Substitutions in a nanobody designed against a Sphingomonas DUF6894 protein

The target was a DUF6894 domain-containing protein from an unclassified Sphingomonas.

Target sequence: MTIYFFNIIEGDEYISDLEGIDCSDLAAVQKAAIAGASGLIAEAMKKGEQDYRGRFEVADERGATVLSLAFACPITIKIIPPLAKES

Starting nanobody, numbered sequentially like the target: QVQLQESGGGLEQPGGSLRLSCATSGVISGILALGWYRQAPGKQRELVATFKGIRNIDYADFVEGRFTISRDNAKNTVYLQMNGLRPEDTAVYYCHARRLNFEGYSVEHYWGQGTQVTVSS

Computed backbone of the complex, before any changes:
Amino acid sequence: MTIYFFNIIEGDEYISDLEGIDCSDLAAVQKAAIAGASGLIAEAMKKGEQDYRGRFEVADERGATVLSLAFACPITIKIIPPLAKES
Amino acid sequence: QVQLQESGGGLEQPGGSLRLSCATSGVISGILALGWYRQAPGKQRELVATFKGIRNIDYADFVEGRFTISRDNAKNTVYLQMNGLRPEDTAVYYCHARRLNFEGYSVEHYWGQGTQVTVSS
């Protein structure tokens, strides 16, 4: 288990991961980054945003980037009027 | 789980000062934002000031330089120094954390119980 820091660029904001996350290997790091992206996109959908973009830059304890994962998700939610009376 | 405990509220005169404290405990990984909101009677909860990461700070426009957010990472505590208090600052002040839960594919929002700030009119 090694600590990795999941830094994120969200819009114009750089957010440093202050605590880090223990991961067993780089495959676990990638899985965690994808899970994190899914959570951020879901939050954006709940807030009614039309688009969400971000990037993880995951660093090890030495500060070296071991994964860079960019994501972008257009979000379109459209209410379709119910069918009119059939008569 | 993130646990938040506010303290430092009270009654003040206009122009007075208060310092709010928020101790954080529990799971502290994935914290995207940590800061303060307030809710006055009959109003919606609104941002006051928050950290995004280490150095990025957002202040609401109504703060007008009167409040300063700071943190002590060794104590896992965030502070709100409130100067130049006005009657319209009367509200319950809530500590807030925005956390990315990597296991649950979710962003979670945690709130403290709040601390009352009252500024006499």
């Amino acid at each position: 288990m090694t600590i990795y820091f999941f830094n994120i660029i969200e819009g114009d904001e750089y957010i440093s991961d202050l605590e880090g996350i223990d991961c067993s290997d780089l495959a676990a790091v990638q899985k965690a980054a994808i899970a994190g992206a899914s959570g951020l996109i879901a939050e954006a959908m709940k807030k009614g945003e039309q688009d969400y973009r971000g990037r993880f830059e995951v660093a090890d304890e030495r500060g070296a980037t071991v994964l860079s994962l960019a994501f972008a998700c257009p979000i379109t939610i459209k209410i379709i009027p119910p069918l009119a009376k059939e008569s | 789980q993130v646990q938040l405990q506010e303290s430092g509220g009270g009654l003040e005169q206009p122009g007075g000062s208060l310092r709010l404290s928020c101790a954080t405990s529990g799971v502290i990984s994935g914290i995207l934002a940590l800061g303060w909101y307030r809710q006055a009677p009959g109003k919606q909860r609104e941002l006051v000031a928050t950290f995004k990461g280490i150095r990025n700070i957002d202040y609401a426009d109504f703060v007008e330089g009167r409040f300063t957010i700071s943190r002590d990472n060794a104590k896992n505590t965030v502070y709100l120094q409130m100067n130049g208090l006005r009657p319209e600052d009367t509200a319950v002040y809530y500590c807030h954390a925005r956390r990315l839960n990597f296991e649950g594919y979710s962003v979670e929002h945690y709130w403290g119980q709040g601390t009352q700030v009252t500024v006499s009119s």

All structures and effects on binding reported here were computed, not measured.

The first candidate, G30Q in CDR1, was predicted to stabilize the complex. Gly30 had only grazed the target's Asp17, whereas Gln30 hydrogen-bonded to it, rested against target Ile21 and formed a backbone hydrogen bond with target Glu19. A longer polar side chain apparently suited this exposed loop. The candidate became the current lead.

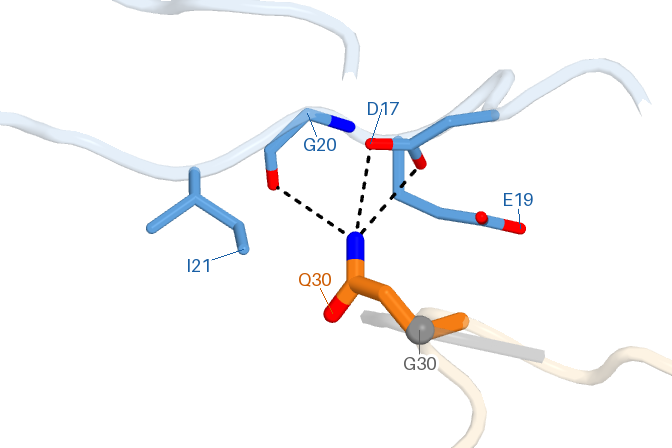
G30Q beside target Asp17, Glu19, Gly20 and Ile21, with the old side chain gray, the new one orange and target residues blue. In every panel, a dashed line is a polar contact in that particular model; the description keeps to bonds found in a majority of the models.

I54G in CDR2 tied with the current lead in predicted binding. Ile54 had lain against the target's Ser16 and Leu18, which glycine scarcely reached, suggesting that this packing contributed little on balance. The lead was retained.

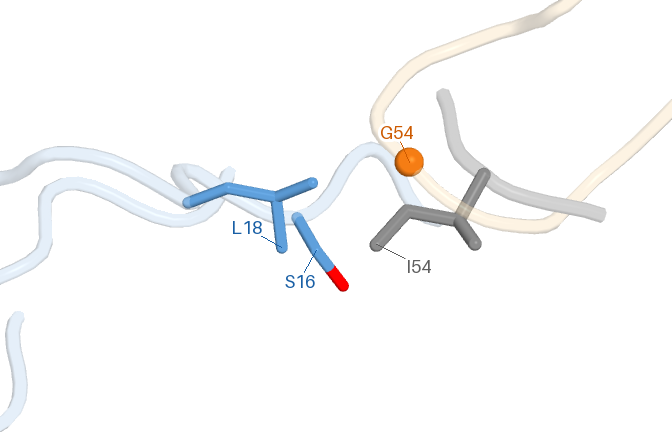
I54G beside target Ser16 and Leu18.

Pairing I54G with F102Y in CDR3 raised predicted affinity above that of the current lead. Tyr102 occupied the same largely hydrophobic pocket as Phe102, formed by target Phe6, Ile21, Ala32, Gly36 and Phe56, and the binder's Leu32 gained contact with target Ile8. Since I54G alone had been neutral, the tyrosine probably supplied the gain, although no hydrogen bond from its hydroxyl explained it. Both substitutions were carried forward.

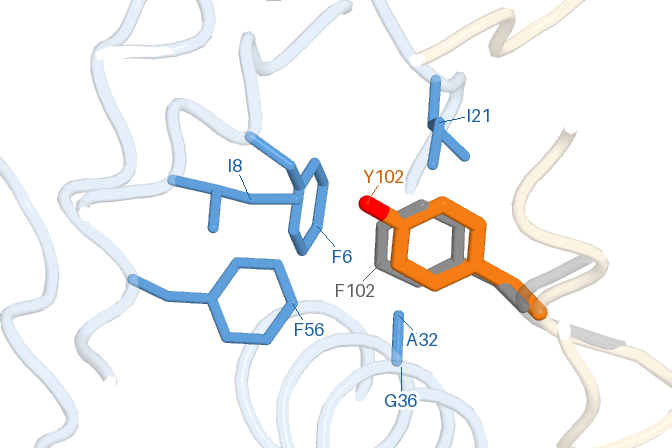
F102Y among target Phe6, Ile8, Ile21, Ala32, Gly36 and Phe56.

Y102Q with Y105L seemed, in the model, to diminish affinity sharply. Gln102 left the pocket for target Glu19, while Leu105 moved into it, abandoning Tyr105's place against target Ala35 and Ser38. The binder shifted, and its Gln30 lost its previous hydrogen bonds. One leucine appeared a poor replacement for two aromatic rings, and the candidate was dropped.

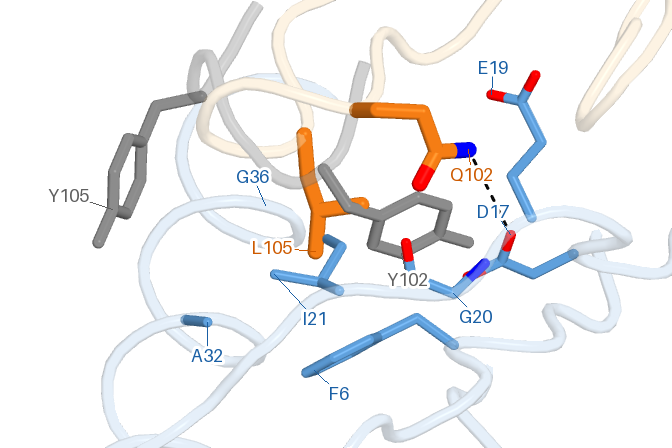
Y102Q and Y105L near target Phe6, Glu19, Ile21 and Gly36, with the old binder laid onto the new pose.

The double reversion Q30G and Y102F was predicted to destabilize the complex. Phe102 kept the pocket contacts, but Gly30 gave up hydrogen bonds to target Asp17, Glu19 and Gly20. The result agreed with the earlier gains without separating the two positions, and the lead stood.

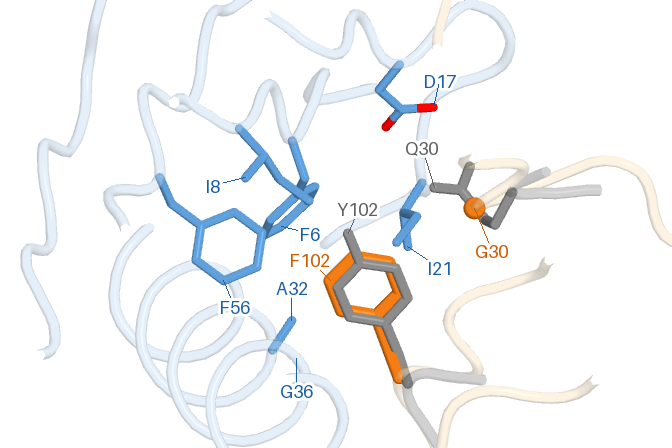
Y102F and Q30G with target Phe6, Asp17, Ile21 and Phe56.

For S106G in CDR3, the predicted advantage went to the current lead. Serine and glycine both merely brushed target Gly39, but the binder's neighboring Tyr105 lost its hold on target Ala35 and Ser38. Serine may therefore have helped to shape the loop, and it was kept.

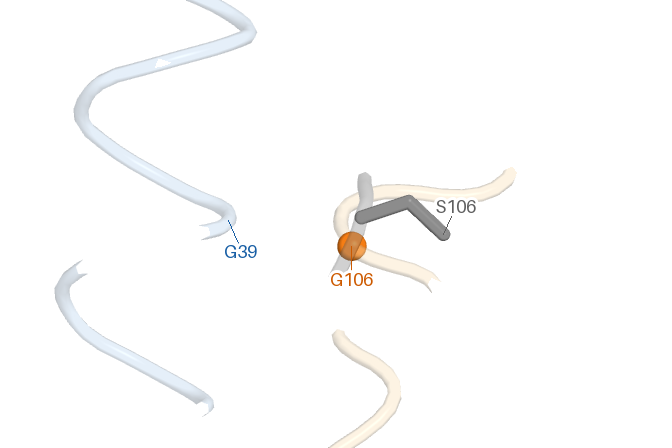
S106G beside target Gly39.

Relative to the current lead, L32I in CDR1 with D58K in CDR2 raised predicted affinity. Asp58 had placed a negative charge near target Glu13, and Lys58 replaced that repulsion with a salt bridge. Ile32 kept leucine's contact with target Ile15 but not with Ile8, and the binder's Arg55 gained a backbone hydrogen bond to target Ser16. Charge reversal offered the simplest explanation, though neither substitution was tested alone. This candidate became the current lead.

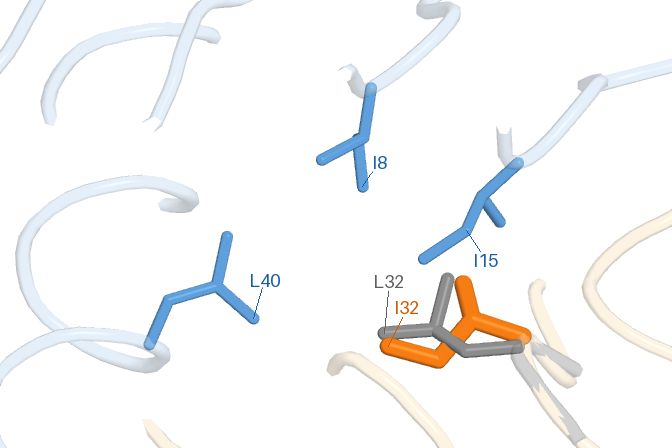
L32I near target Ile8, Ile15 and Leu40.

G53Q with N56Y, both in CDR2, appeared to weaken modelled affinity greatly. Unlike glycine, Gln53 bonded backbone to backbone with target Ser16 and touched Leu18, but the binder's Gly54 and Arg55 lost their own bonds to that serine. Tyr56 leaned on target Glu13, forfeiting asparagine's hydrogen bond to the backbone of target Tyr14. The pair was discarded.

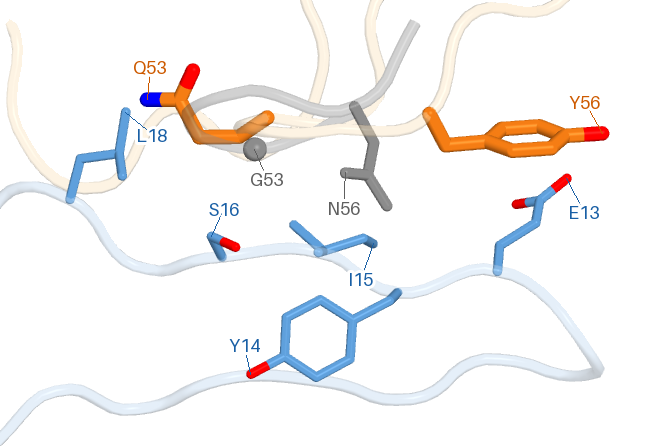
G53Q and N56Y along target Glu13, Tyr14, Ile15, Ser16 and Leu18.

G54P destabilized the predicted complex and was not kept. Proline lacks a backbone NH and restricts the chain, which probably explained why the hydrogen bonds from Gly54 and Arg55 to target Ser16 disappeared. The binder's Lys52 bonded to that serine instead, while its Arg98 lost a salt bridge with target Glu10.

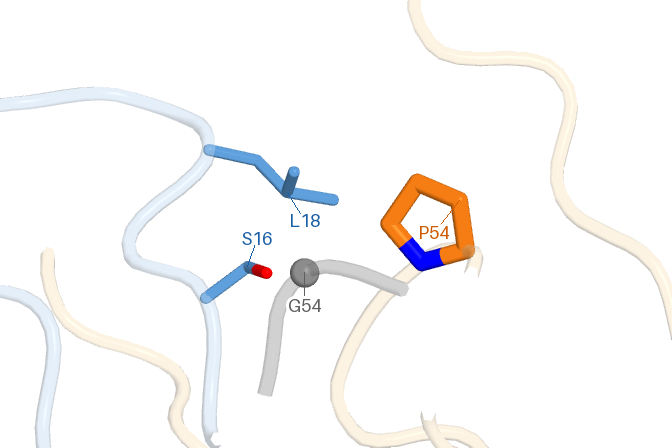
G54P beside target Ser16 and Leu18, with the old binder laid onto the new pose.

Against G53Q alone, the current lead held a large predicted advantage. Gln53 again gained a backbone bond to target Ser16 while the binder's Gly54 and Arg55 lost theirs. This substitution was thus enough to cause a large loss without N56Y, suggesting that the turn needed glycine's small size or backbone freedom.

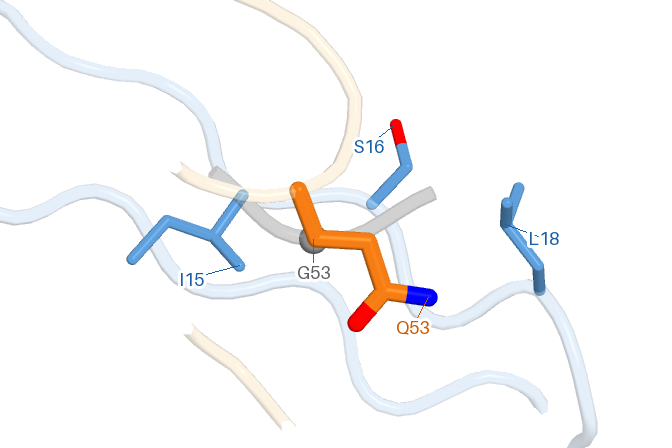
G53Q beside target Ile15, Ser16 and Leu18.

G54N with H109Y in CDR3 lowered predicted affinity from the lead's baseline. Asn54 preserved the bonds to target Ser16 and added one to the backbone of Leu18. Tyr109 hydrogen-bonded to target Glu43, as histidine had, and also lay against it. These added contacts did not explain the loss, and neither substitution was adopted.

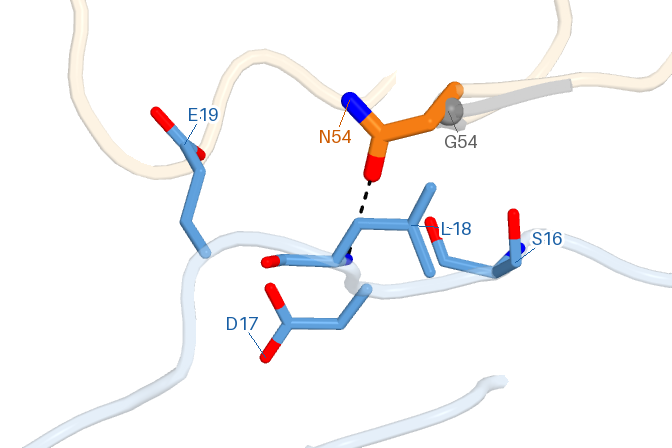
G54N beside target Ser16, Asp17, Leu18 and Glu19.

R55T with K58W seemed to leave computed affinity intact. Thr55 lost arginine's backbone bond to target Ser16, and Trp58 gave up the salt bridge with target Glu13, although the binder's Asn56 gained a hydrogen bond to that glutamate. Avoiding a negative charge at position 58 may have mattered more than supplying a positive one. The lead was unchanged.

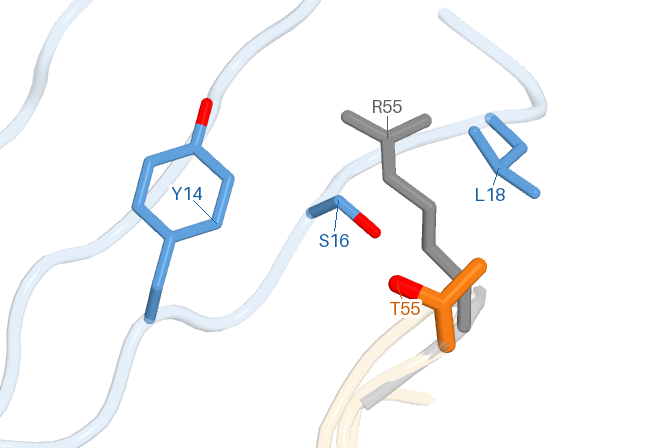
R55T near target Tyr14, Ser16 and Leu18.

Y105W with S106H was predicted to destabilize the complex severely. Trp105 kept contact with target Ala35 but left Ser38 for Ile21, Ala32 and Gly36, while His106 made no lasting contact. The binder's Tyr102 lost target Phe6, and its Leu100 lost target Gly36 and Leu40. The larger ring may have crowded these neighbors, and the candidate was set aside.

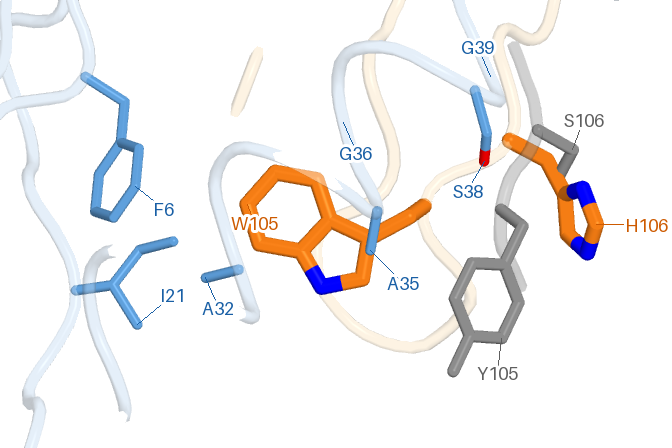
Y105W and S106H near target Ile21, Ala32, Ala35, Gly36 and Ser38.

S29L in CDR1 with S106W conceded the predicted advantage to the current lead. Like the serines they replaced, Leu29 only skimmed target Glu19 and Trp106 only skimmed target Gly39. The added bulk gained no packing, and the binder's Tyr105 again lost target Ser38. Both serines were retained.

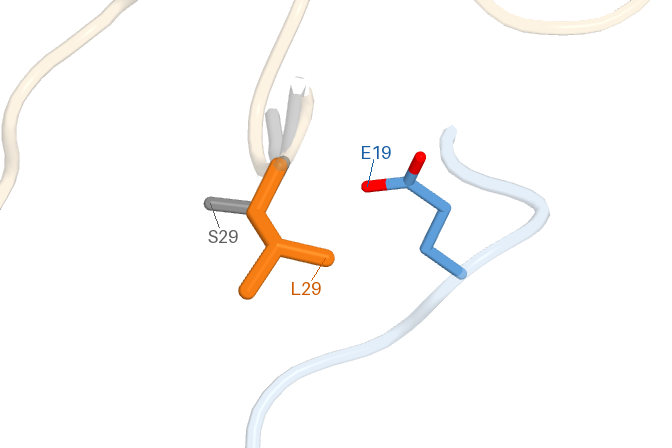
S29L beside target Glu19.

Y102W lowered predicted affinity far below that of the current lead and was rejected. Trp102 touched the same target residues as tyrosine, including Phe6, Ile21 and Phe56, so contacts alone did not explain the loss. The pocket may have been too tight for a double ring.

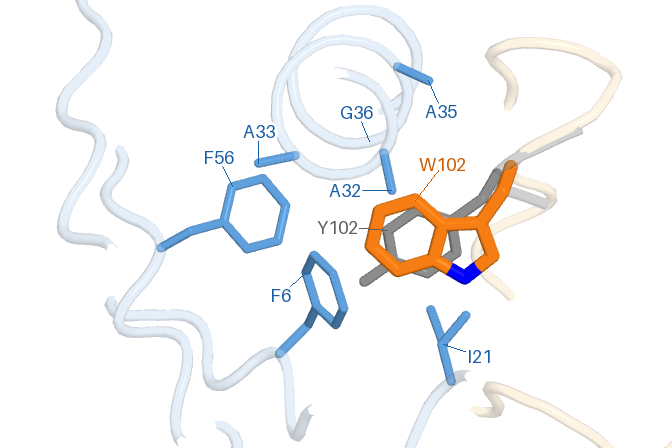
Y102W among target Phe6, Ile21, Ala32, Gly36 and Phe56.

Q30G on its own appeared to diminish modelled affinity. Glycine lost the hydrogen bonds to target Glu19 and Gly20 and the contact with Ile21, while the binder's Arg55 and Arg98 lost their links to target Ser16 and Glu10, respectively. This mirrored the first candidate, and Gln30 stayed.

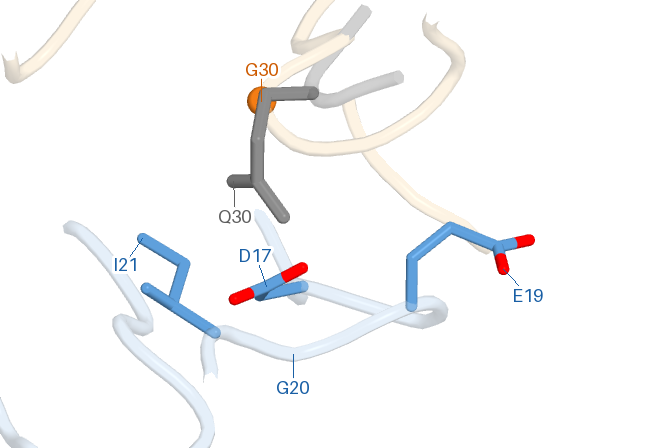
Q30G beside target Asp17, Glu19, Gly20 and Ile21.

K52I in CDR2 with R98E in CDR3 strongly destabilized the predicted complex. Ile52 surrendered lysine's salt bridge with target Glu13. Arg98 had bridged target Glu10 and Glu43, whereas Glu98 faced repulsion from Glu43, despite pairing with target Lys47. The binder shifted and its Gly54 lost the bonds to target Ser16. Removing two positive charges probably suited this acidic surface poorly, and the lead was kept.

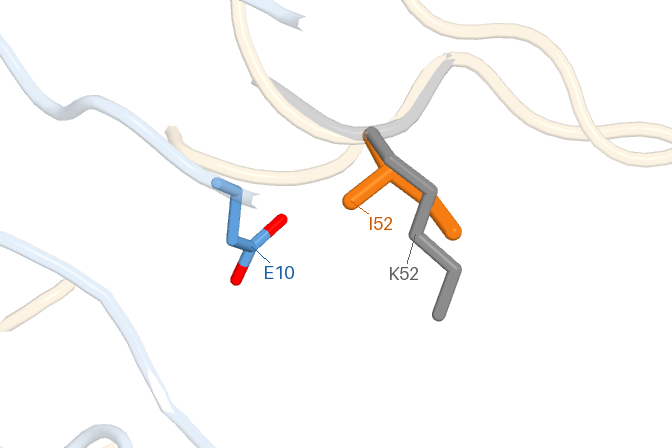
K52I near target Glu10, with the old binder laid onto the new pose.

Q30K tied with the current lead in predicted binding. Lys30 reproduced glutamine's contacts with target Glu19, Gly20 and Ile21 and added a salt bridge with Glu19, while the binder's Leu100 lost target Phe56. Reach and hydrogen bonding appeared to matter more here than charge, and glutamine remained.

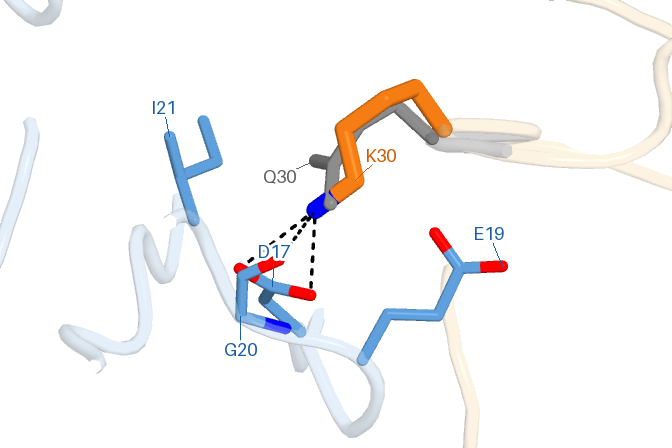
Q30K beside target Asp17, Glu19, Gly20 and Ile21.

The best design overall carried G30Q, L32I, I54G, D58K and F102Y. It was predicted to bind far better than the starting nanobody, with a confidently modelled interface.

Final sequence: QVQLQESGGGLEQPGGSLRLSCATSGVISQIIALGWYRQAPGKQRELVATFKGGRNIKYADFVEGRFTISRDNAKNTVYLQMNGLRPEDTAVYYCHARRLNYEGYSVEHYWGQGTQVTVSS

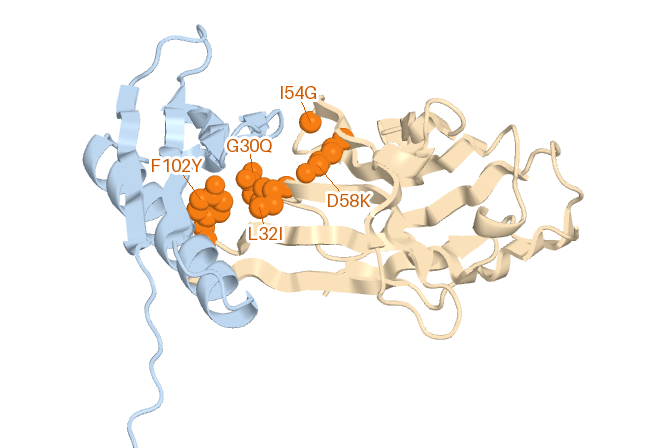
The final complex, with the target pale blue, the binder pale orange and side chains that differ from the start shown as orange spheres.

The predictions favored a single aromatic ring, preferably tyrosine, at binder position 102, in the pocket lined by target Phe6, Ile21 and Phe56. The binder's Leu100, Tyr105 and Val107 covered the adjoining helix, and its Ile32 met target Ile15. Around the target's Glu10, Glu13 and Glu43, the best design placed Lys52, Lys58, Arg98 and His109, although the charge at 58 appeared dispensable. Binder position 30 favored a long polar side chain, while glycines at 53 and 54 accommodated backbone bonding to target Ser16. The predictions disfavored tryptophan at 102, glutamine at 53, proline at 54 and glycine at 30 or 106. Candidates with added bulk at 105 or 106, or an acidic residue facing the target's glutamates, also fared worse, though those changes were tested only in pairs.